Reshaping a nanobody against the flagellar chaperone FliS

The target is the flagellar secretion chaperone FliS from Ligilactobacillus: MVYGYGPKAGKADYLKTQVLSASPAKLTSMLFDGAIKSIKLAQIAIEQHEIEKAHNNIMNAENIIYELANSVDTKVEGELPGQLLSLYDFMNSQLQEANIKKDKQKLDRVLDMLTTLSNSWKKIAE

The starting binder is a 124-residue nanobody: AVQLQASGGGFVQPGGSLRLSCAASGFTFSKYGMGWFRQAPGKEREFVSYILPLFSVIYYEDSVKGRFTISRDNSKNTVYLQMNSLRAEDTATYYCAALKGGKPSENEGDYDYWGQGTQVTVSS

Folding the sequences together gives this model.
């Protein structure tokens, strides 16, 4: 039985949080926010033709998503761990390509995905 | 047997709306992302939108973003495409497709299963 929730709803929320990250819930939320901020800063840097700043911020977002991927508990049964790892891998592949091309649209697509995932996670973690 | 049954196409005036549905059977729907593609006569099939099984994370082709909304209902094994502000260039056969796993793809060759399509015609 998990704290702060009814047994059925609290257990389901706890299991989803555990699948998304083996790390404390607060750390996972900070990682999502950090990646989102870095991508936004990279987009601004691209607009201002600050290529090194854009590169550094994209690399930081990739490193954060790598940390999110490393936090996934692959021992949890079901399809969620594999689906989440595949999504993080896709996001990093897209960031790598966006960095090469300085492609703001591709950054925006990753930003949308991260924002949706972060919001869904926050609802489950509450 | 796997089936993807697309429906909801029709004739509509520019600026109008249509809602497409794609009912799936024969596979575990929750393991699959769902995509919509379209093909106009004489053109290659092009990506429209994709919705992941995980938390309804969504991915749109740029030209439809803001006008089209993809959604899914796992309890009904169905994916939807709400198309608003339709234009003549949206005229095409719309196909739904299923891709196992948690990542989108714009490449039609990556998809495991395909529907037969539904015709959308936007004209005065």
């Amino acid at each position: 039985m998990v704290y702060g929730y009814g047994p059925k709803a609290g257990k389901a929320d706890y299991l989803k949080t555990q699948v998304l990250s083996a790390s404390p819930a607060k750390l996972t939320s900070m990682l999502f926010d950090g990646a989102i901020k870095s991508i936004k800063l990279a987009q601004i840097a691209i607009e201002q033709h600050e290529i090194e700043k854009a590169h550094n911020n994209i690399m930081n977002a990739e490193n954060i998503i790598y940390e999110l991927a490393n936090s996934v508990d692959t021992k949890v049964e079901g399809e969620l761990p594999g689906q989440l790892l595949s999504l993080y891998d896709f996001m990093n592949s897209q960031l790598q390509e966006a960095n090469i091309k300085k492609d703001k649209q591709k950054l925006d697509r990753v930003l949308d995905m991260l924002t949706t995932l972060s919001n869904s996670w926050k609802k489950i973690a509450e | 047997a796997v089936q993807l049954q697309a429906s909801g196409g029709g004739f509509v005036q520019p600026g109008g709306s249509l809602r497409l549905s794609c009912a799936a059977s024969g596979f575990t729907f929750s393991k699959y992302g769902m995509g919509w593609f379209r093909q106009a006569p004489g053109k290659e099939r092009e990506f429209v939108s994709y919705i992941l099984p995980l938390f309804s994370v969504i991915y749109y082709e740029d030209s439809v973003k803001g006008r089209f909304t993809i959604s899914r209902d796992n309890s009904k094994n169905t994916v939807y495409l709400q198309m608003n502000s339709l234009r003549a260039e949206d005229t095409a056969t719309y196909y739904c497709a299923a891709l196992k796993g948690g990542k989108p793809s714009e490449n039609e060759g990556d998809y495991d299963y395909w529907g037969q399509g539904t015709q959308v015609t936007v004209s005065s």

The site on FliS is helical. It has a hydrophobic patch that includes Leu80, Leu84, Leu87, Phe90, Met113, Leu117 and Ile124, along with polar and charged residues such as Glu79, Gln83, Arg109 and Asp112. The nanobody meets it mostly through CDR2, with further contacts from CDR1, CDR3 and the framework. Numbering runs sequentially along each chain, without an antibody scheme, and every substitution is in the binder. All structures and outcomes here come from computational prediction of the interface, not from measurement.

The first trial combines p.Ser30Arg and p.Lys103Phe, and predicted affinity decreases sharply. In the starting design, Ser30 in CDR1 grazes target Gln83, while Lys103 in CDR3 lies against target Phe90. An aromatic partner for Phe90 sounds plausible, but the variant cannot be placed reliably on FliS, and either change could be responsible.

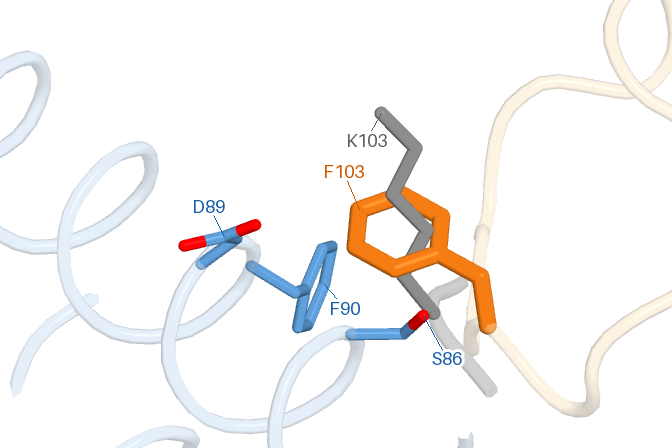
The p.Lys103Phe substitution beside target Ser86, Asp89 and Phe90, with the old side chain gray, the new one orange and target residues blue. Here and below, any dashes link polar atoms that lie close in one sampled model; the discussion ignores those that don't recur across predictions.

Trial 2 makes p.Leu52Ala, p.Leu54Tyr and p.Gly102Pro, and scores far below the starting design. The two CDR2 leucines originally cover target leucines, Leu52 meeting Leu87 and Leu54 meeting Leu80 and Leu84. No convincing complex emerges. Tyrosine may be too bulky here, or proline may distort CDR3 where the glycine skims the target.

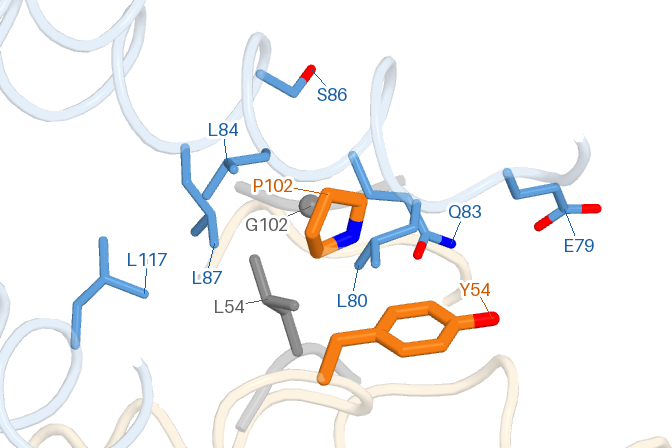
The p.Leu54Tyr and p.Gly102Pro substitutions, with target residues including Leu80, Gln83, Leu84 and Leu87.

In trial 3, p.Ile58Thr alone is predicted to boost binding, and it is carried forward. This CDR2 side chain becomes smaller and more polar, but it only brushes target Met113 both before and after, so the contacts do not explain the gain.

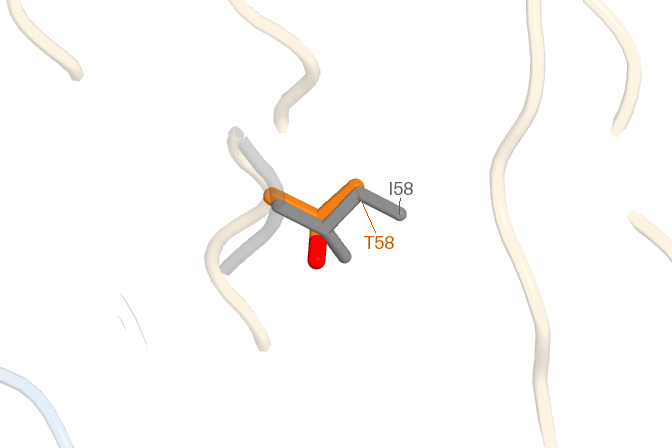
The p.Ile58Thr substitution, with no target residue close enough to draw.

Trial 4 pairs p.Lys31Ser with p.Leu52Ala. Predicted affinity increases greatly, and both are kept. Binder position 31 trades a salt bridge with target Glu79 for a hydrogen bond. Ala52 largely releases target Leu87, which binder Val57 now contacts, and binder Pro104 reaches target Met113. The smaller side chains may let the loops settle closer, though their shares cannot be separated. The result also suggests that alanine was not the main problem in trial 2.

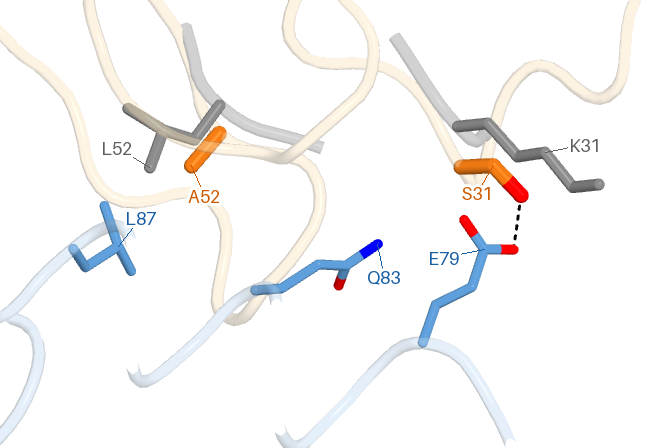
The p.Lys31Ser and p.Leu52Ala substitutions near target Glu79, Gln83 and Leu87.

With p.Ser30Ile, p.Leu54Thr and p.Gly101Ala, trial 5 scores far below the best design so far, and its binding mode is uncertain. Binder Ser30 and Gly101 hardly reach the target, whereas Leu54 nestles among target Leu80, Gln83, Leu84 and Leu87. A short, polar threonine would probably fill that space poorly, making it the leading suspect.

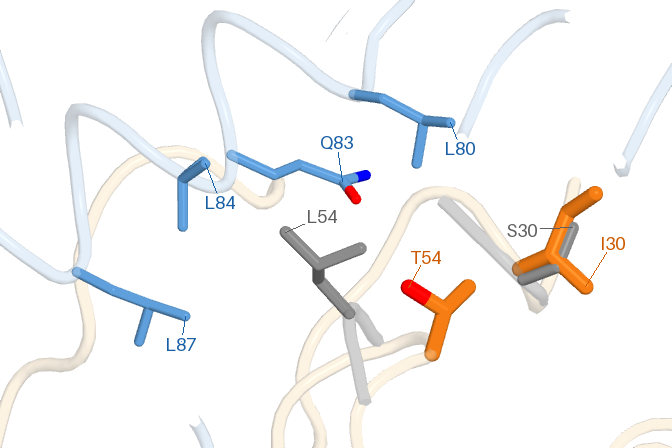
The p.Leu54Thr and p.Ser30Ile substitutions laid onto the earlier design's pose, with target Leu80, Gln83, Leu84 and Leu87.

Trial 6 introduces p.Tyr59Phe, p.Lys100Arg and p.Lys103Arg. Predicted affinity increases, making this the best design so far. In CDR3, Arg100 forms a salt bridge with target Glu79, which the lysine scarcely reached. Arg103 retains the lysine's packing against target Ser86 and Phe90 and its salt bridge to Asp89, and adds a hydrogen bond to Ser93. In CDR2, Phe59 stays against target Phe90 and Arg109 but gives up Met113 and the hydrogen bonds to Gln94 and Arg109. The arginines' new polar contacts may outweigh those losses.

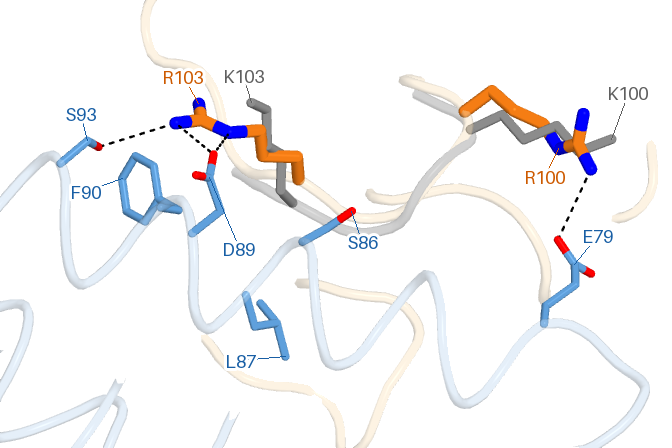
The p.Lys103Arg and p.Lys100Arg substitutions, with target residues including Glu79, Asp89, Phe90 and Ser93.

Trial 7, p.Val57Asn with p.Arg100Asn, is predicted to diminish binding severely and yields no dependable pose. Binder Val57 sits among target Leu87, Met113 and Leu117, where an amide would find few hydrogen-bond partners. Binder position 100 also loses the charge that pairs with target Glu79, so both changes could contribute.

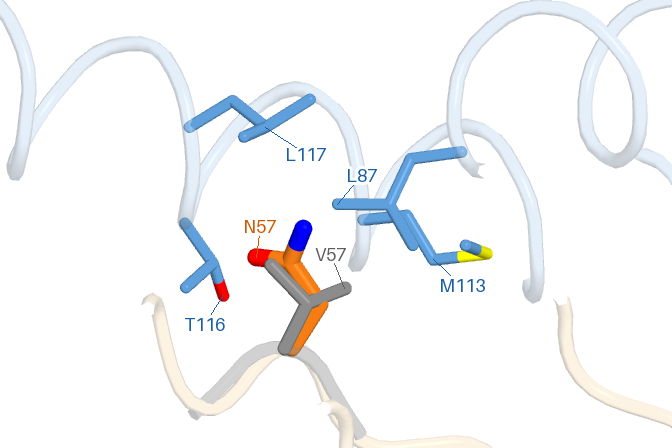
The p.Val57Asn substitution laid onto the earlier design's pose, with target Leu87, Met113, Thr116 and Leu117.

The lone substitution in trial 8, p.Arg103Ser, scores below the best design so far. Serine still touches target Ser86 but loses the arginine's contacts with Asp89, Phe90 and Ser93. A long, positively charged side chain seems useful here because it can lie along a ring and still reach polar partners.

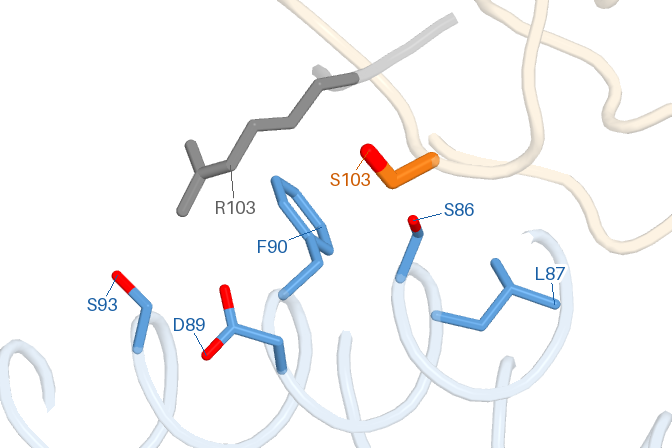
The p.Arg103Ser substitution beside target Ser86, Leu87, Asp89, Phe90 and Ser93.

In trial 9, with p.Gly101Arg, predicted affinity decreases. The CDR3 glycine lightly touches target Gln83 and Ser86, while the arginine finds no lasting partner. Elsewhere, binder Asp62 loses its salt bridge with target Arg109, and binder Arg103 leaves target Ser86. The added bulk may shift the nanobody without offering anything in return.

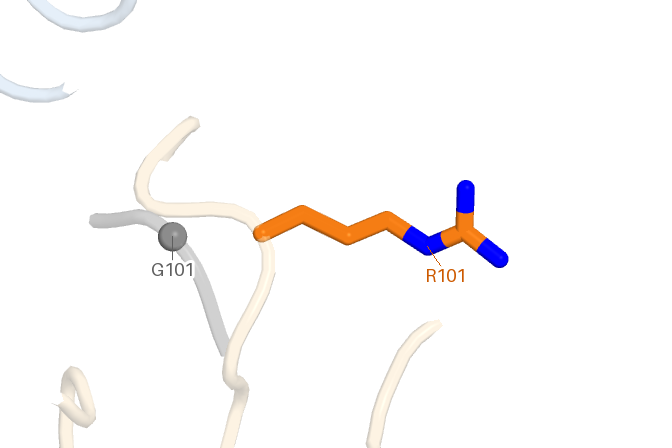
The p.Gly101Arg substitution, with no target residue near enough to show.

Trial 10 combines p.Arg100Lys and p.Pro104Thr. The pair is predicted to boost binding and is carried forward. Thr104 preserves the proline's packing against target Leu87 and Phe90, and adds packing and a hydrogen bond with Ser86. Binder Phe59 regains target Met113, and the backbone of binder Tyr60 hydrogen bonds to target Arg109. Meanwhile, binder positions 62, 100 and 103 lose their salt bridges, and binder Asp62 comes near the similarly charged target Asp103. Threonine, with both a methyl and a hydroxyl, is the likelier source of the gain, although it is not tested alone.

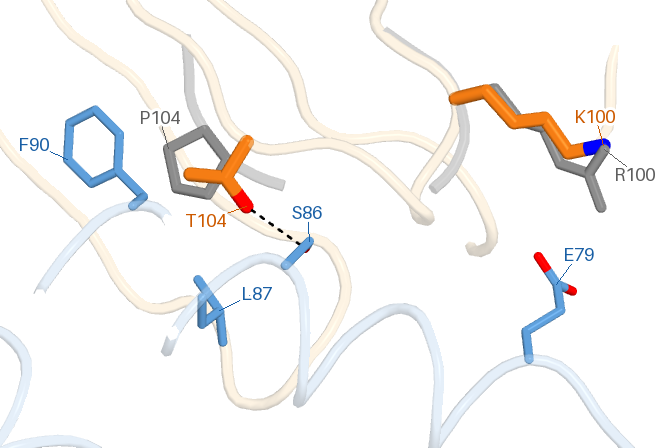
The p.Pro104Thr and p.Arg100Lys substitutions, with the old binder laid onto the new pose beside target Glu79, Ser86, Leu87 and Phe90.

Trial 11 brings p.Pro53Asp and p.Glu106Trp, and predicted affinity decreases steeply, leaving no well-defined complex. Binder Pro53 rests on target Gln83 and may hold CDR2 in shape. Binder Glu106 forms a salt bridge with target Arg109 that tryptophan cannot reproduce. Either loss could matter.

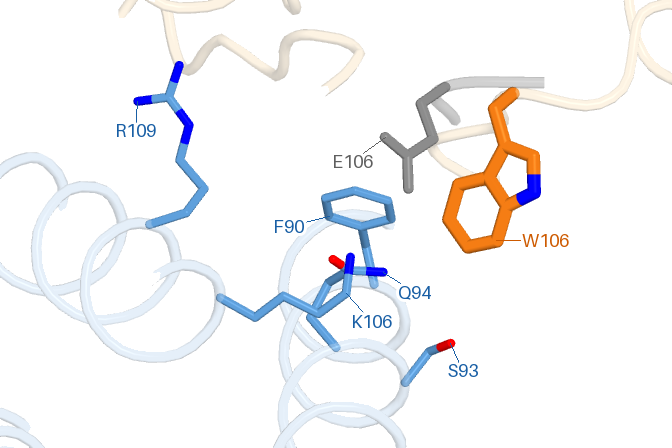
The p.Glu106Trp substitution near target Phe90, Ser93, Gln94, Lys106 and Arg109.

Together, p.Pro53Asn and p.Gly101Arg in trial 12 score far below the best design so far. Asn53 replaces the proline's packing against target Gln83 with a hydrogen bond, and Arg101 this time forms a salt bridge with target Glu79. These attractive-looking contacts do not account for the result. One possibility is that proline and glycine support loop shapes that their replacements disturb.

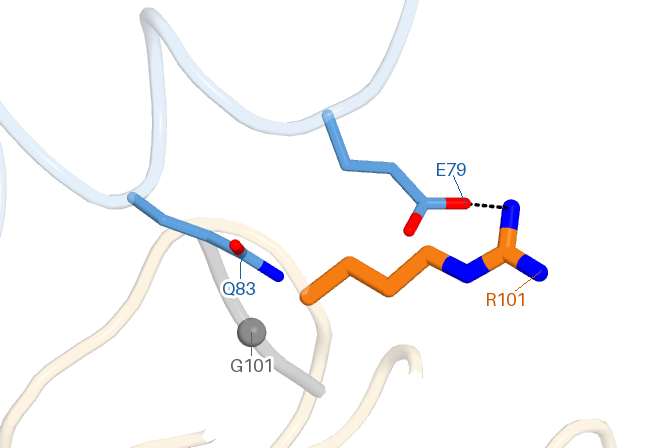
The p.Gly101Arg substitution beside target Glu79 and Gln83.

In trial 13, p.Phe55Gln and p.Thr104Gln are predicted to diminish binding greatly, and the nanobody has no reliable placement. The ring of binder Phe55 lies against target Leu117, Ser120 and Ile124, a mostly nonpolar surface that glutamine probably covers poorly. At binder position 104, glutamine may be too long to copy threonine's fit against target Ser86.

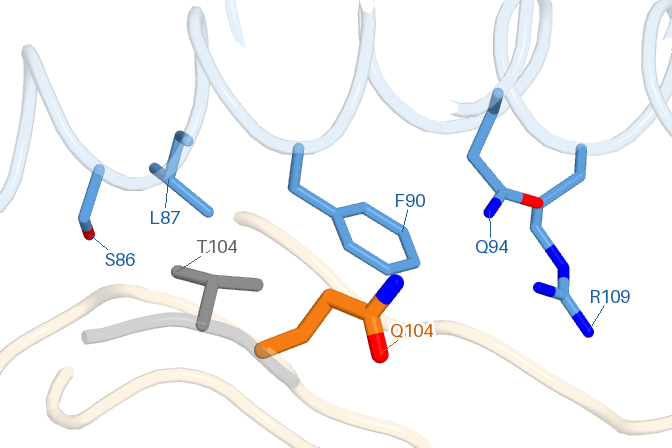
The p.Thr104Gln substitution laid onto the earlier design's pose, with target residues including Ser86, Leu87 and Phe90.

Trial 14 alters CDR2 with p.Phe55Tyr, p.Val57Tyr and p.Phe59Ala. Predicted affinity decreases sharply, and the new contacts cannot be assigned with confidence. Binder position 55 gains a hydroxyl, position 57 gains a large ring where valine fitted, and position 59 loses the ring that covered target Phe90, Arg109 and Met113. Crowding in one place and a gap in another are plausible causes.

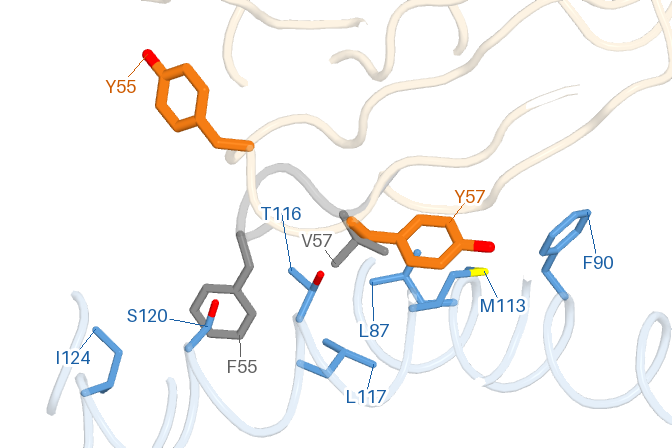
The p.Val57Tyr and p.Phe55Tyr substitutions laid onto the earlier design's pose, with target residues including Leu87, Met113, Leu117 and Ile124.

Trial 15 makes p.Phe55Thr and p.Thr58Phe, and scores far below the best design so far, again without a trustworthy pose. Threonine is probably too small to span target Leu117 and Ile124, and a ring at binder position 58, on the fringe of the interface, may be poorly placed to compensate. Every replacement of binder Phe55 fares badly, though always alongside other changes.

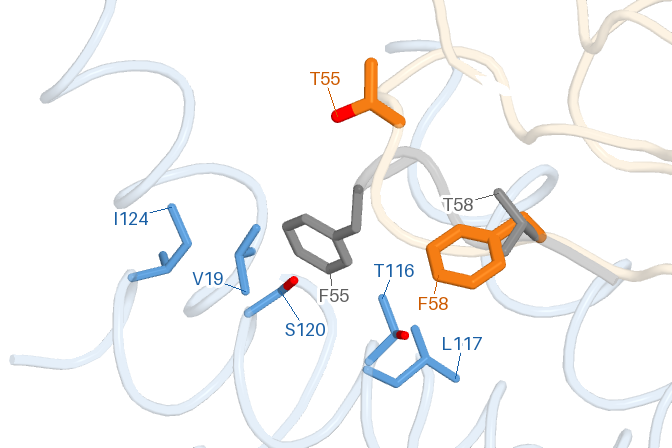
The p.Phe55Thr and p.Thr58Phe substitutions laid onto the earlier design's pose, with target Val19, Thr116, Leu117, Ser120 and Ile124.

The best design overall comes from trial 10. It scores far above the start and has a confidently predicted interface. It carries p.Lys31Ser, p.Leu52Ala, p.Ile58Thr, p.Tyr59Phe, p.Lys103Arg and p.Pro104Thr, with position 100 back at its original lysine.

Its sequence is: AVQLQASGGGFVQPGGSLRLSCAASGFTFSSYGMGWFRQAPGKEREFVSYIAPLFSVTFYEDSVKGRFTISRDNSKNTVYLQMNSLRAEDTATYYCAALKGGRTSENEGDYDYWGQGTQVTVSS

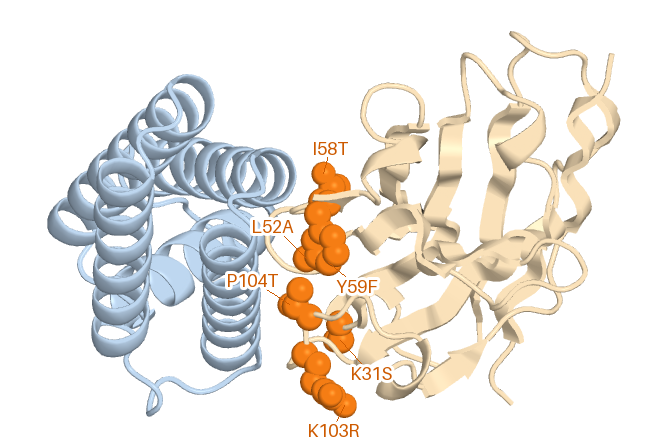
The whole final complex, with FliS pale blue, the nanobody pale orange and side chains that differ from the start as orange spheres.

Against this face of FliS, the predictions favor a closely fitted, hydrophobic CDR2. Binder Leu54 sits among target Leu80, Leu84 and Leu87, binder Phe55 covers target Leu117 and Ile124, the binder's compact Val57 meets target Leu87 and Met113, and binder Phe59 lies against target Phe90 and Arg109. Small residues at binder positions 31 and 52 are favored as a pair, and threonine is preferred to isoleucine at 58.

Around that core, the favored design has polar contacts from binder Ser31, Thr104, Glu106 and Lys65 to target Glu79, Ser86, Arg109 and Asp112, respectively. Arginine does better than serine at binder position 103, although its salt bridge does not persist in the final design. The predictions argue against arginine in place of binder Gly101 and, on the weaker evidence of combined substitutions, against replacing Pro53 or putting polar or oversized side chains at 54, 55 and 57. They appear to reward close nonpolar packing more consistently than additional salt bridges.